# Mutations in an antibody Fv against a DUF3291 domain-containing protein

The site on this bacterial DUF3291 domain-containing protein mixes acidic and nonpolar side chains along a single loop, with helices and strands alongside. Covering nonpolar surface is generally favorable, but taking water away from a carboxylate or a backbone amide costs energy unless a new partner replaces it. A binder here has to manage both at close quarters.

Target sequence: MFFISITRLRLRSIWYLPGFLSSNSLSVKQLLVTPGFIAGKELIDKNLVFWTVTVWKTDADMKTFRNSPPHRKAMQKLPLWCDEATYMHWLSEDTEIPAWDAICKRTIAEGKVSKVRHPSKNHPDRNFPAIKWTKTERIFKPKIS

Starting Fv: VH: QVQLQESGPGLVKPSETLSLTCTVSGFSISLSSWHWVRQAPGKGLEWLGVIRPTGTTEYNTPFTSRLTISVDTSKNQFSLKLSSVTAADTAVYYCARSDLYGFDHWGQGTLVTVSS VL: EIVLTQSPDFQSVTPKEKVTITCRASQSILSELHWYQQKPDQSPKLLIKHASQLESGIPSRFSGSGSGTDFTLTINSLEAEDAATYYCQQRLKTPVTFGQGTKLEIK

This is the structural model for those sequences.
């Protein structure tokens, strides 16, 4: 079974955008060379919302990525930067990534909230809107060595 | 570049087994799902089945008793066997990869004629 | 089983015109619909994924829209090379199904 991981983050202020983008760039570089990473995609949506989907051979491979620098350091900063943070994962027989509307619908229904310092009123109950900007999608695949 | 190429006999007698192989280059067969699709002359596309990276197979309902899809990871190949063929099984047979979304790579197709 | 019904089955078209092809699913498939182009004697080629996302290398005159049960493929300013048969596909639920196809011919 493959492990699929979803995150939705909303920045609480435009002031955190440069730091977030810098940390995201470093995390993507790490992702592309991480053992067990199969494929992923990200989306920048309206209102400073960032979606990420990653597909892994195992959940241990994903946890190793999450707990290793530079992504580990990015994880430590998210509670300050974000007023909404939701994650979800499931097991799959294949490596197919669903459409963004399917991802959003499932994350609302089954997602888990992460701790943030300054939660929005919509954060605790995952009361967030449908995805508006699907054309910003960027796909990631492992670097060929 | 990812490339898929079908191979096998172009002529099969009724009641015998149709056997095709798809050779994959430029990509590890263990990292995607692999499909067989056929197209009878002048007709549309008909999905036959899939083999997933886990080795799990799934077949379209009319073919569940006759169809076997298998993989040989050492040769980076997957194959189709369709038993008890009739003239209705005459078609162009395609192998295809399902990457992230749809079927993004297809073989060139091979015509298999079922005739006495 | 999810049935996909395309319209029209056949259309004769003039270059530079706008062409619209529809696909209707028998039940909601969200945005899990893909479009393929098949030219004579060739294998199918993926055009559009997830209803509206253009595959890399496909000309921008192609676009897709829709979600749920009703989907549309549009060719803005048709070119002669676009003469082909077009198929919609869903793979949200097995069995994977295709529409019956829409054949476009140039006048």
């Amino acid at each position: 079974m493959f492990f699929i991981s979803i995150t939705r983050l909303r920045l609480r202020s435009i002031w955190y955008l440069p730091g977030f983008l810098s940390s995201n760039s470093l995390s993507v570089k790490q992702l592309l060379v991480t053992p067990g990473f199969i494929a992923g995609k990200e989306l920048i949506d309206k209102n400073l919302v960032f979606w990420t989907v990653t597909v892994w051979k195992t959940d241990a491979d994903m946890k190793t990525f999450r707990n290793s620098p530079p992504h580990r350091k990015a994880m430590q900063k998210l509670p300050l930067w974000c007023d909404e943070a939701t994650y979800m994962h499931w097991l799959s027989e294949d490596t197919e990534i669903p459409a963004w509307d399917a991802i959003c619908k499932r994350t609302i229904a089954e997602g888990k909230v992460s701790k943030v310092r300054h939660p929005s009123k919509n954060h605790p109950d995952r009361n967030f809107p449908a995805i508006k900007w699907t054309k910003t999608e960027r796909i990631f695949k492992p670097k060929i060595s | 570049q990812v490339q898929l190429q079908e191979s096998g006999p172009g002529l099969v007698k009724p009641s015998e087994t149709l056997s095709l192989t798809c050779t994959v280059s430029g990509f590890s067969i263990s990292l995607s799902s692999w499909h067989w699709v056929r197209q009878a002359p002048g007709k549309g596309l008909e999905w036959l089945g899939v083999i997933r990276p886990t080795g799990t197979t799934e077949y379209n309902t009319p073919f569940t008793s006759r169809l076997t899809i298998s993989v040989d990871t050492s040769k980076n190949q997957f194959s189709l066997k369709l038993s008890s063929v009739t003239a209705a099984d005459t078609a162009v047979y395609y192998c295809a990869r399902s990457d992230l979304y749809g079927f993004d790579h297809w073989g060139q197709g091979t015509l298999v004629t079922v005739s006495s | 089983e999810i049935v996909l019904t395309q319209s029209p089955d056949f259309q004769s078209v003039t270059p530079k015109e706008k062409v619209t092809i529809t696909c209707r699913a028998s039940q909601s498939i969200l945005s899990e619909l893909h479009w393929y182009q098949q030219k004579p004697d060739q294998s199918p080629k993926l055009l559009i994924k997830h209803a509206s996302q253009l595959e890399s290398g496909i000309p921008s005159r192609f676009s897709g829209s829709g979600s749920g049960t009703d989907f549309t493929l549009t060719i803005n300013s048709l070119e002669a090379e676009d003469a082909a048969t077009y198929y919609c596909q869903q793979r949200l639920k097995t069995p994977v199904t295709f529409g019956q196809g829409t054949k476009l011919e140039i006048k």

All structures and binding effects here are computed, and none has been tested experimentally. Numbering is sequential along each chain. Binder residues are marked VH or VL, and all others belong to the target. Each trial is compared with the parent, the best design up to that point.

## VH Leu100Tyr

Introducing VH Leu100Tyr is predicted to lower binding sharply. In the parent, this CDR-H3 leucine rests against Ala39 and Ile97, and its backbone hydrogen bonds to that of Ile97. The variant cannot be placed reliably on the target. A bulky phenol may not fit the leucine's space without disturbing the backbone pairing, and leucine stays.

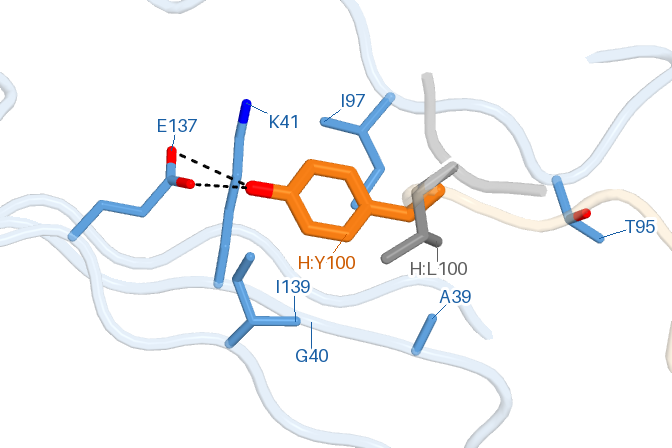
VH Leu100Tyr, with the old side chain in gray, the new one in orange, and target residues including Ala39 and Ile97 in blue. Only one of the repeated predictions is pictured each time, with dashes for its possible hydrogen bonds; the text goes by what most predictions agree on, which may be fewer bonds.

## VH Leu31Tyr

Benchmarked against the parent, the VH Leu31Tyr variant ranks higher for predicted binding. The CDR-H1 leucine only grazes Thr95, whereas tyrosine lies against Lys57 and hydrogen bonds to it. Tyrosine plausibly suits lysine because its ring can cover the hydrocarbon stem while its hydroxyl takes a polar partner. This variant becomes the parent.

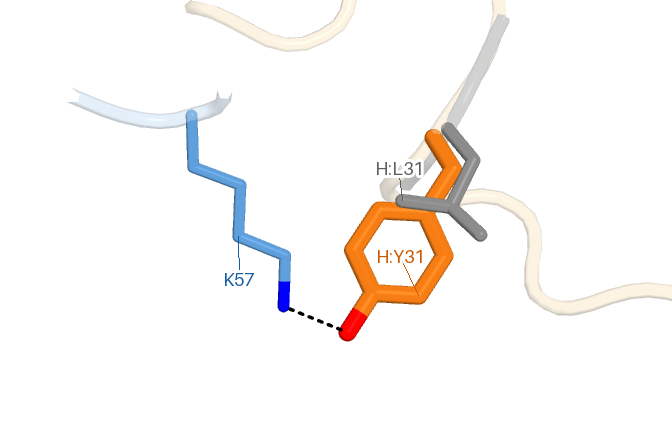
VH Leu31Tyr beside target Lys57.

## VH Tyr31Ser

The modeled grip of the VH Tyr31Ser variant loosens greatly. No dependable complex emerges, and serine, although it keeps a hydroxyl, is probably too short to reproduce the tyrosine's contacts with Lys57. Since leucine is workable here, bulk seems to matter more than a hydroxyl alone. The parent keeps tyrosine.

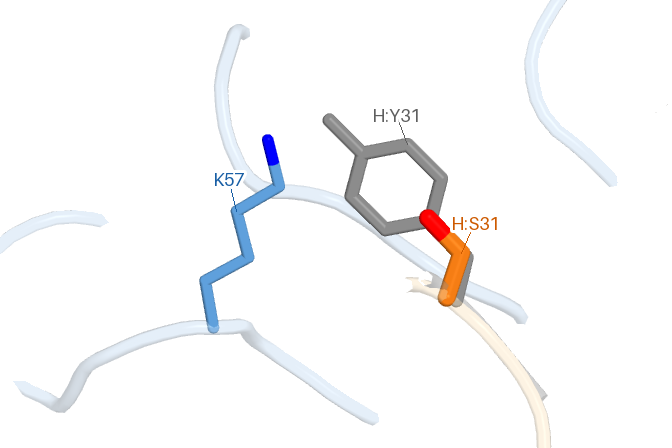
VH Tyr31Ser, overlaid on the parent's pose near Lys57.

## VH Thr54Ser

In comparison to the parent, the binder carrying VH Thr54Ser shows a large loss of predicted affinity. The CDR-H2 threonine sits against Glu93, while the variant's placement is uncertain. Serine lacks only a methyl group, which may supply packing or help orient the hydroxyl toward the acidic loop. Threonine is retained.

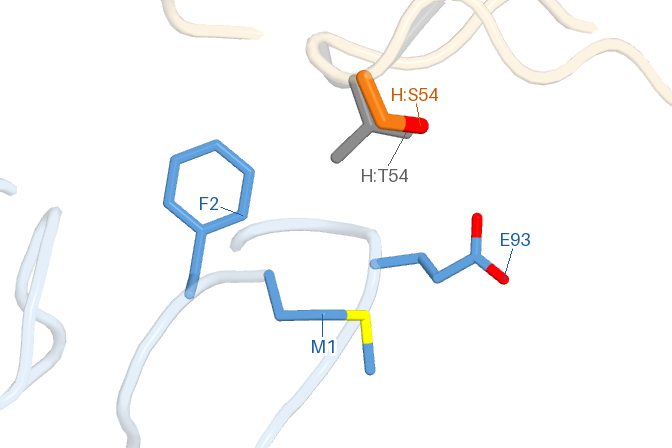
VH Thr54Ser on the parent's pose, with Met1, Phe2 and Glu93.

## VL Ser31Asp

The VL Ser31Asp variant is expected to engage the target far less strongly than the parent does. This CDR-L1 serine uses both backbone and side chain to hydrogen bond to Asp101, in the helix after the loop. No reliable structure shows the replacement, but aspartate would presumably set one negative charge against another. Serine stays.

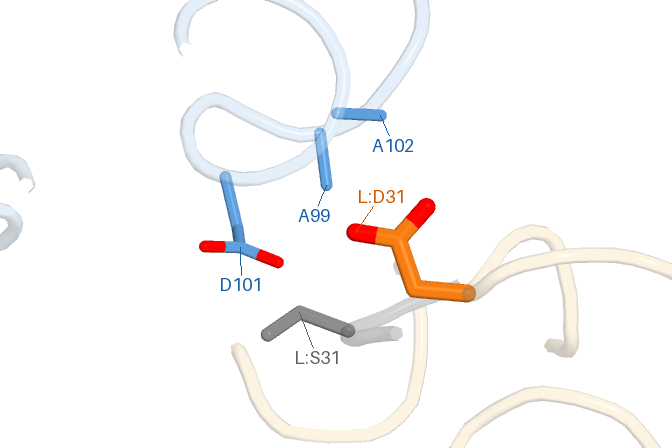
VL Ser31Asp with target Ala99, Asp101 and Ala102.

## VL Glu32Asp

VL Glu32Asp is worth a look, because it severely impairs predicted binding. The glutamate lies close to the like-charged Glu96, yet it also covers Pro98 and Ala99 and hydrogen bonds to the Ala99 backbone. The variant has no well-defined binding mode. Aspartate, one methylene shorter, probably keeps the repulsion while falling short of the useful contacts, and it is not adopted.

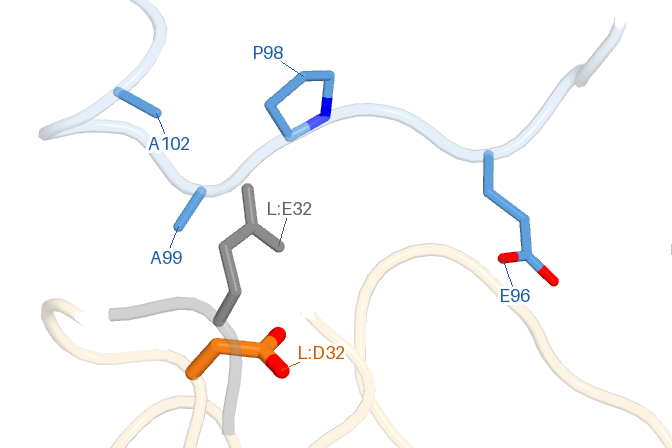
VL Glu32Asp near target Glu96, Pro98 and Ala99.

## VL Leu30Ile + VL Lys49Leu + VL Arg91Glu

Introducing VL Leu30Ile + VL Lys49Leu + VL Arg91Glu is predicted to reduce binding greatly. In the parent, VL Leu30 touches Ala102, the framework residue VL Lys49 brushes Ile139, and VL Arg91 in CDR-L3 forms a salt bridge with Glu96. Charge reversal beside Glu96 is the obvious suspect, but the variant's contacts are unresolved and the mutations are not tested separately. None is kept.

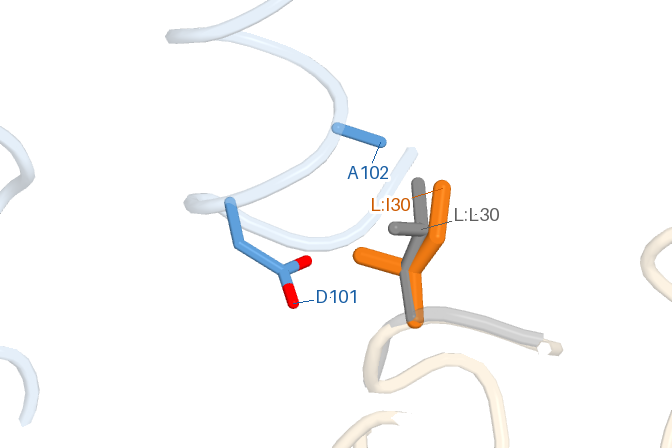
VL Leu30Ile, superposed on the parent's pose by Asp101 and Ala102.

## VH Arg52Asn

Measured against the parent's modeled binding, the VH Arg52Asn variant ranks far lower. The CDR-H2 arginine runs along Glu93 and Asp94 and forms a salt bridge with the latter. With asparagine, no trustworthy arrangement is found. This short, polar side chain offers neither the charge nor the long hydrocarbon stem, and either loss could matter. The parent is unchanged.

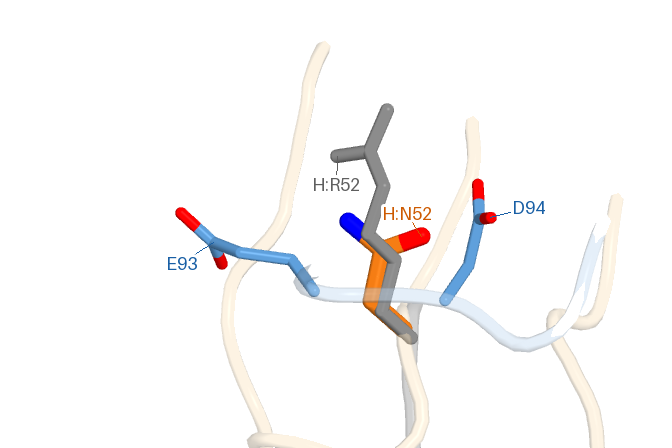
VH Arg52Asn on the parent's pose, beside Glu93 and Asp94.

## VL His50Leu

The computed grip of the VL His50Leu variant slackens markedly. In CDR-L2, the histidine hydrogen bonds to the Ile97 backbone and leans on Ala99. The variant's position is unclear, but a leucine side chain cannot make that bond and might leave a buried backbone group without a partner. Histidine remains.

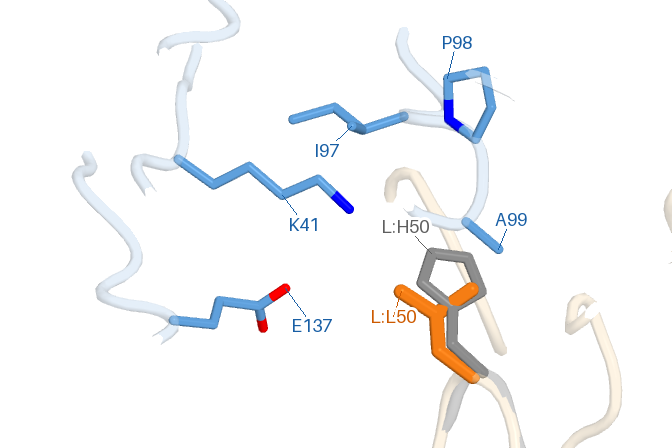
VL His50Leu, overlaid on the parent's pose with Ile97, Pro98 and Ala99.

## VH Asp99Phe

Compared with the parent, the binder carrying VH Asp99Phe shows a large gain in predicted affinity. The CDR-H3 aspartate makes only glancing contact with Glu96 and Lys141, although it forms a salt bridge with Lys141 in the starting model. Phenylalanine settles against Ile38 and Thr95, and its backbone hydrogen bonds to Thr95. Elsewhere, VL Arg91 gains a salt bridge with Asp94, and VL Gln53 loses a hydrogen bond to Glu137.

The likely benefit is the exchange of a poorly paired charge for a ring that covers nonpolar surface. This variant becomes the parent.

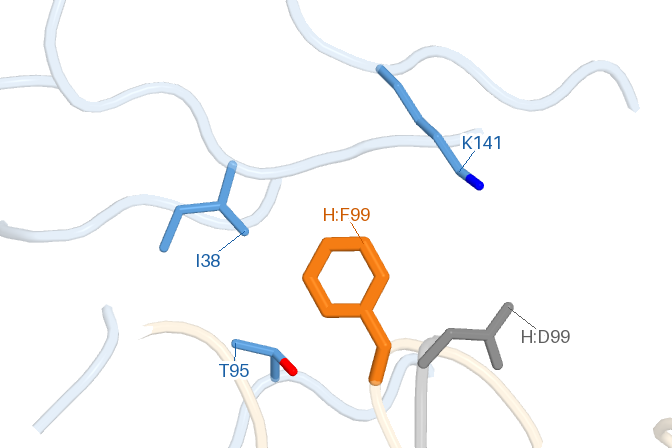
VH Asp99Phe among target Ile38, Thr95 and Lys141.

## VH Thr56Asp + VL Gln53Ile + VL Arg91Phe

The VH Thr56Asp + VL Gln53Ile + VL Arg91Phe variant is predicted to engage the target much more weakly than the parent does. Each replaced residue has a polar role: VH Thr56 hydrogen bonds to Glu93, VL Gln53 hydrogen bonds to the Thr134 backbone, and VL Arg91 pairs with Asp94 and Glu96. Aspartate could repel Glu93, and the nonpolar replacements cannot supply the other interactions. No credible complex is available to apportion the loss, and the set is dropped.

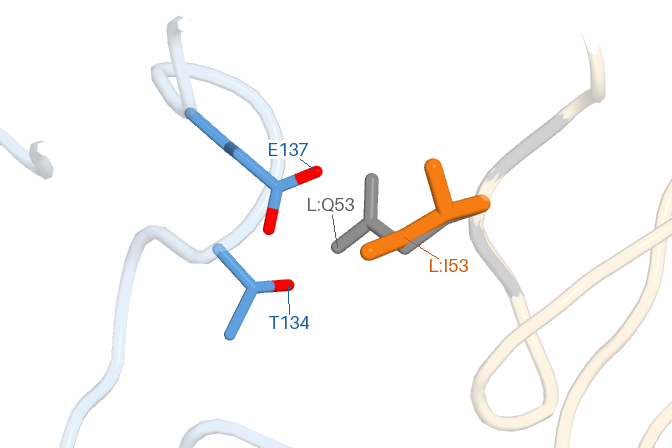
VL Gln53Ile on the parent's pose, near Thr134 and Glu137.

## VH Tyr101Leu + VL Leu30Arg + VL Arg91His

VH Tyr101Leu + VL Leu30Arg + VL Arg91His merits attention, because it weakens modeled binding by a wide margin. In the parent, VH Tyr101 lies on Ile97 and Ile139, VL Leu30 meets Ala102 and Lys105, and VL Arg91 bridges Asp94 and Glu96. The variant's geometry is uncertain, and any of its mutations could contribute. Leucine covers less surface than tyrosine, the new arginine may repel Lys105, and histidine is shorter than arginine and mostly neutral. The parent stands.

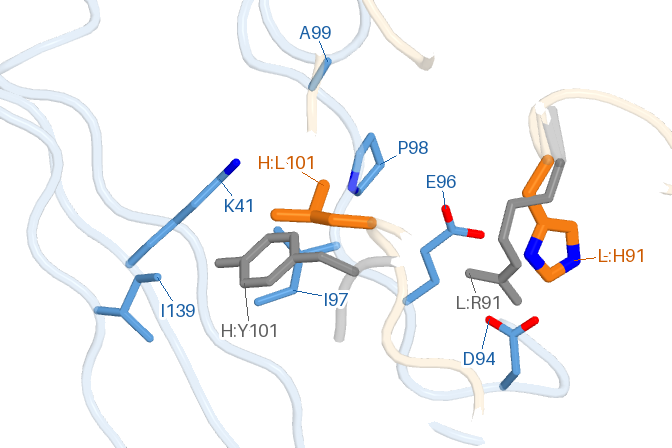
VH Tyr101Leu + VL Arg91His, superposed on the parent's pose with Asp94, Glu96, Ile97 and Ile139.

## VH Tyr31Leu + VH Ser32Ala + VH Arg52Leu

Introducing VH Tyr31Leu + VH Ser32Ala + VH Arg52Leu is expected to raise binding. In this parent, VH Tyr31 only skims Lys57 and Thr95, and leucine does the same. VH Ser32 grazes Thr95, while alanine makes no steady contact. VH Arg52 no longer has its salt bridge with Asp94, and leucine preserves its packing against Glu93. Elsewhere, VH Pro53 gains contact with Asp94 and VL Gln53 with Glu137, while VH Thr56 loses its packing against Glu93 and VL Leu30 against Lys105.

With VL Arg91 now serving Asp94, VH position 52 may need only hydrocarbon surface, which leucine offers and asparagine largely lacks. The contacts do not clearly explain the gain, however, and no single mutation can be credited. All three pass into the new parent.

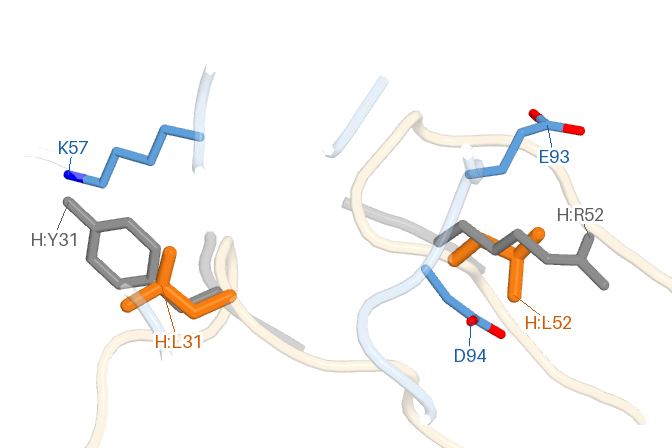
VH Arg52Leu + VH Tyr31Leu with target Lys57, Glu93 and Asp94.

## VH Phe99Gly

Benchmarked against the parent, the VH Phe99Gly variant ranks far lower for predicted binding. Phenylalanine covers Ile38 and Thr95, while its backbone hydrogen bonds to Thr95 and the Glu96 backbone. The variant finds no convincing fit. Glycine removes the ring and probably makes CDR-H3 more flexible, so that the backbone bonds cost more to form. Phenylalanine stays.

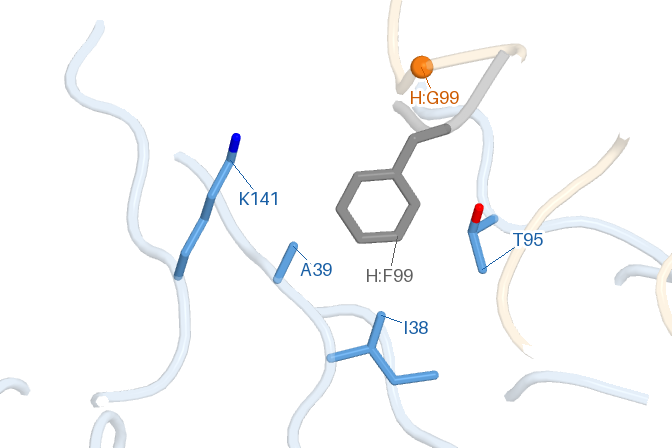
VH Phe99Gly, overlaid on the parent's pose near Ile38, Ala39 and Thr95.

## The design carrying VH Ser32Ala + VH Arg52Leu + VH Asp99Phe

The best design overall ranks far above the start for predicted binding, and its interface is modeled with confidence. VH position 31 is back to leucine, and VL is unchanged.

Final Fv: VH: QVQLQESGPGLVKPSETLSLTCTVSGFSISLASWHWVRQAPGKGLEWLGVILPTGTTEYNTPFTSRLTISVDTSKNQFSLKLSSVTAADTAVYYCARSFLYGFDHWGQGTLVTVSS VL: EIVLTQSPDFQSVTPKEKVTITCRASQSILSELHWYQQKPDQSPKLLIKHASQLESGIPSRFSGSGSGTDFTLTINSLEAEDAATYYCQQRLKTPVTFGQGTKLEIK

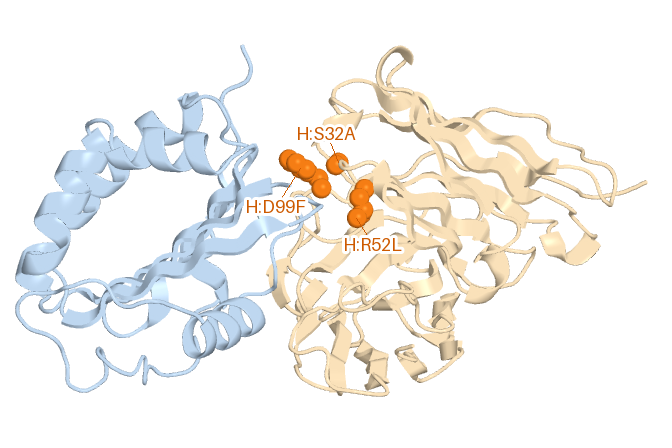
The whole final complex, with the target in pale blue, the binder in pale orange, and side chains that differ from the start as orange spheres.

## What this target wants from a binder

The predictions favor a hydrophobic CDR-H3 whose backbone pairs with the target loop: VH Phe99 against Ile38 and Thr95, VH Leu100 against Ala39 and Ile97, and VH Tyr101 against Ile139.

Around it, they favor polar partners for the target's acids. VL Arg91 pairs with Asp94 and Glu96, while the small hydroxyl-bearing VH Thr54 and VH Thr56 serve Glu93, and VL Ser31 serves Asp101. VL Glu32 and VL His50 supply the reach and polarity to bond to the loop's backbone. VH positions 31 and 52 appear to prefer substantial hydrocarbon surface, and leucine suffices at both in the final design.

The models argue against adding acids opposite the target's carboxylates, putting tyrosine at VH position 100, making VL position 50 nonpolar, or trimming VH Thr54, VH Phe99 or VL Glu32. Every variant lacking VL Arg91 also fares far worse, though each carries other mutations too.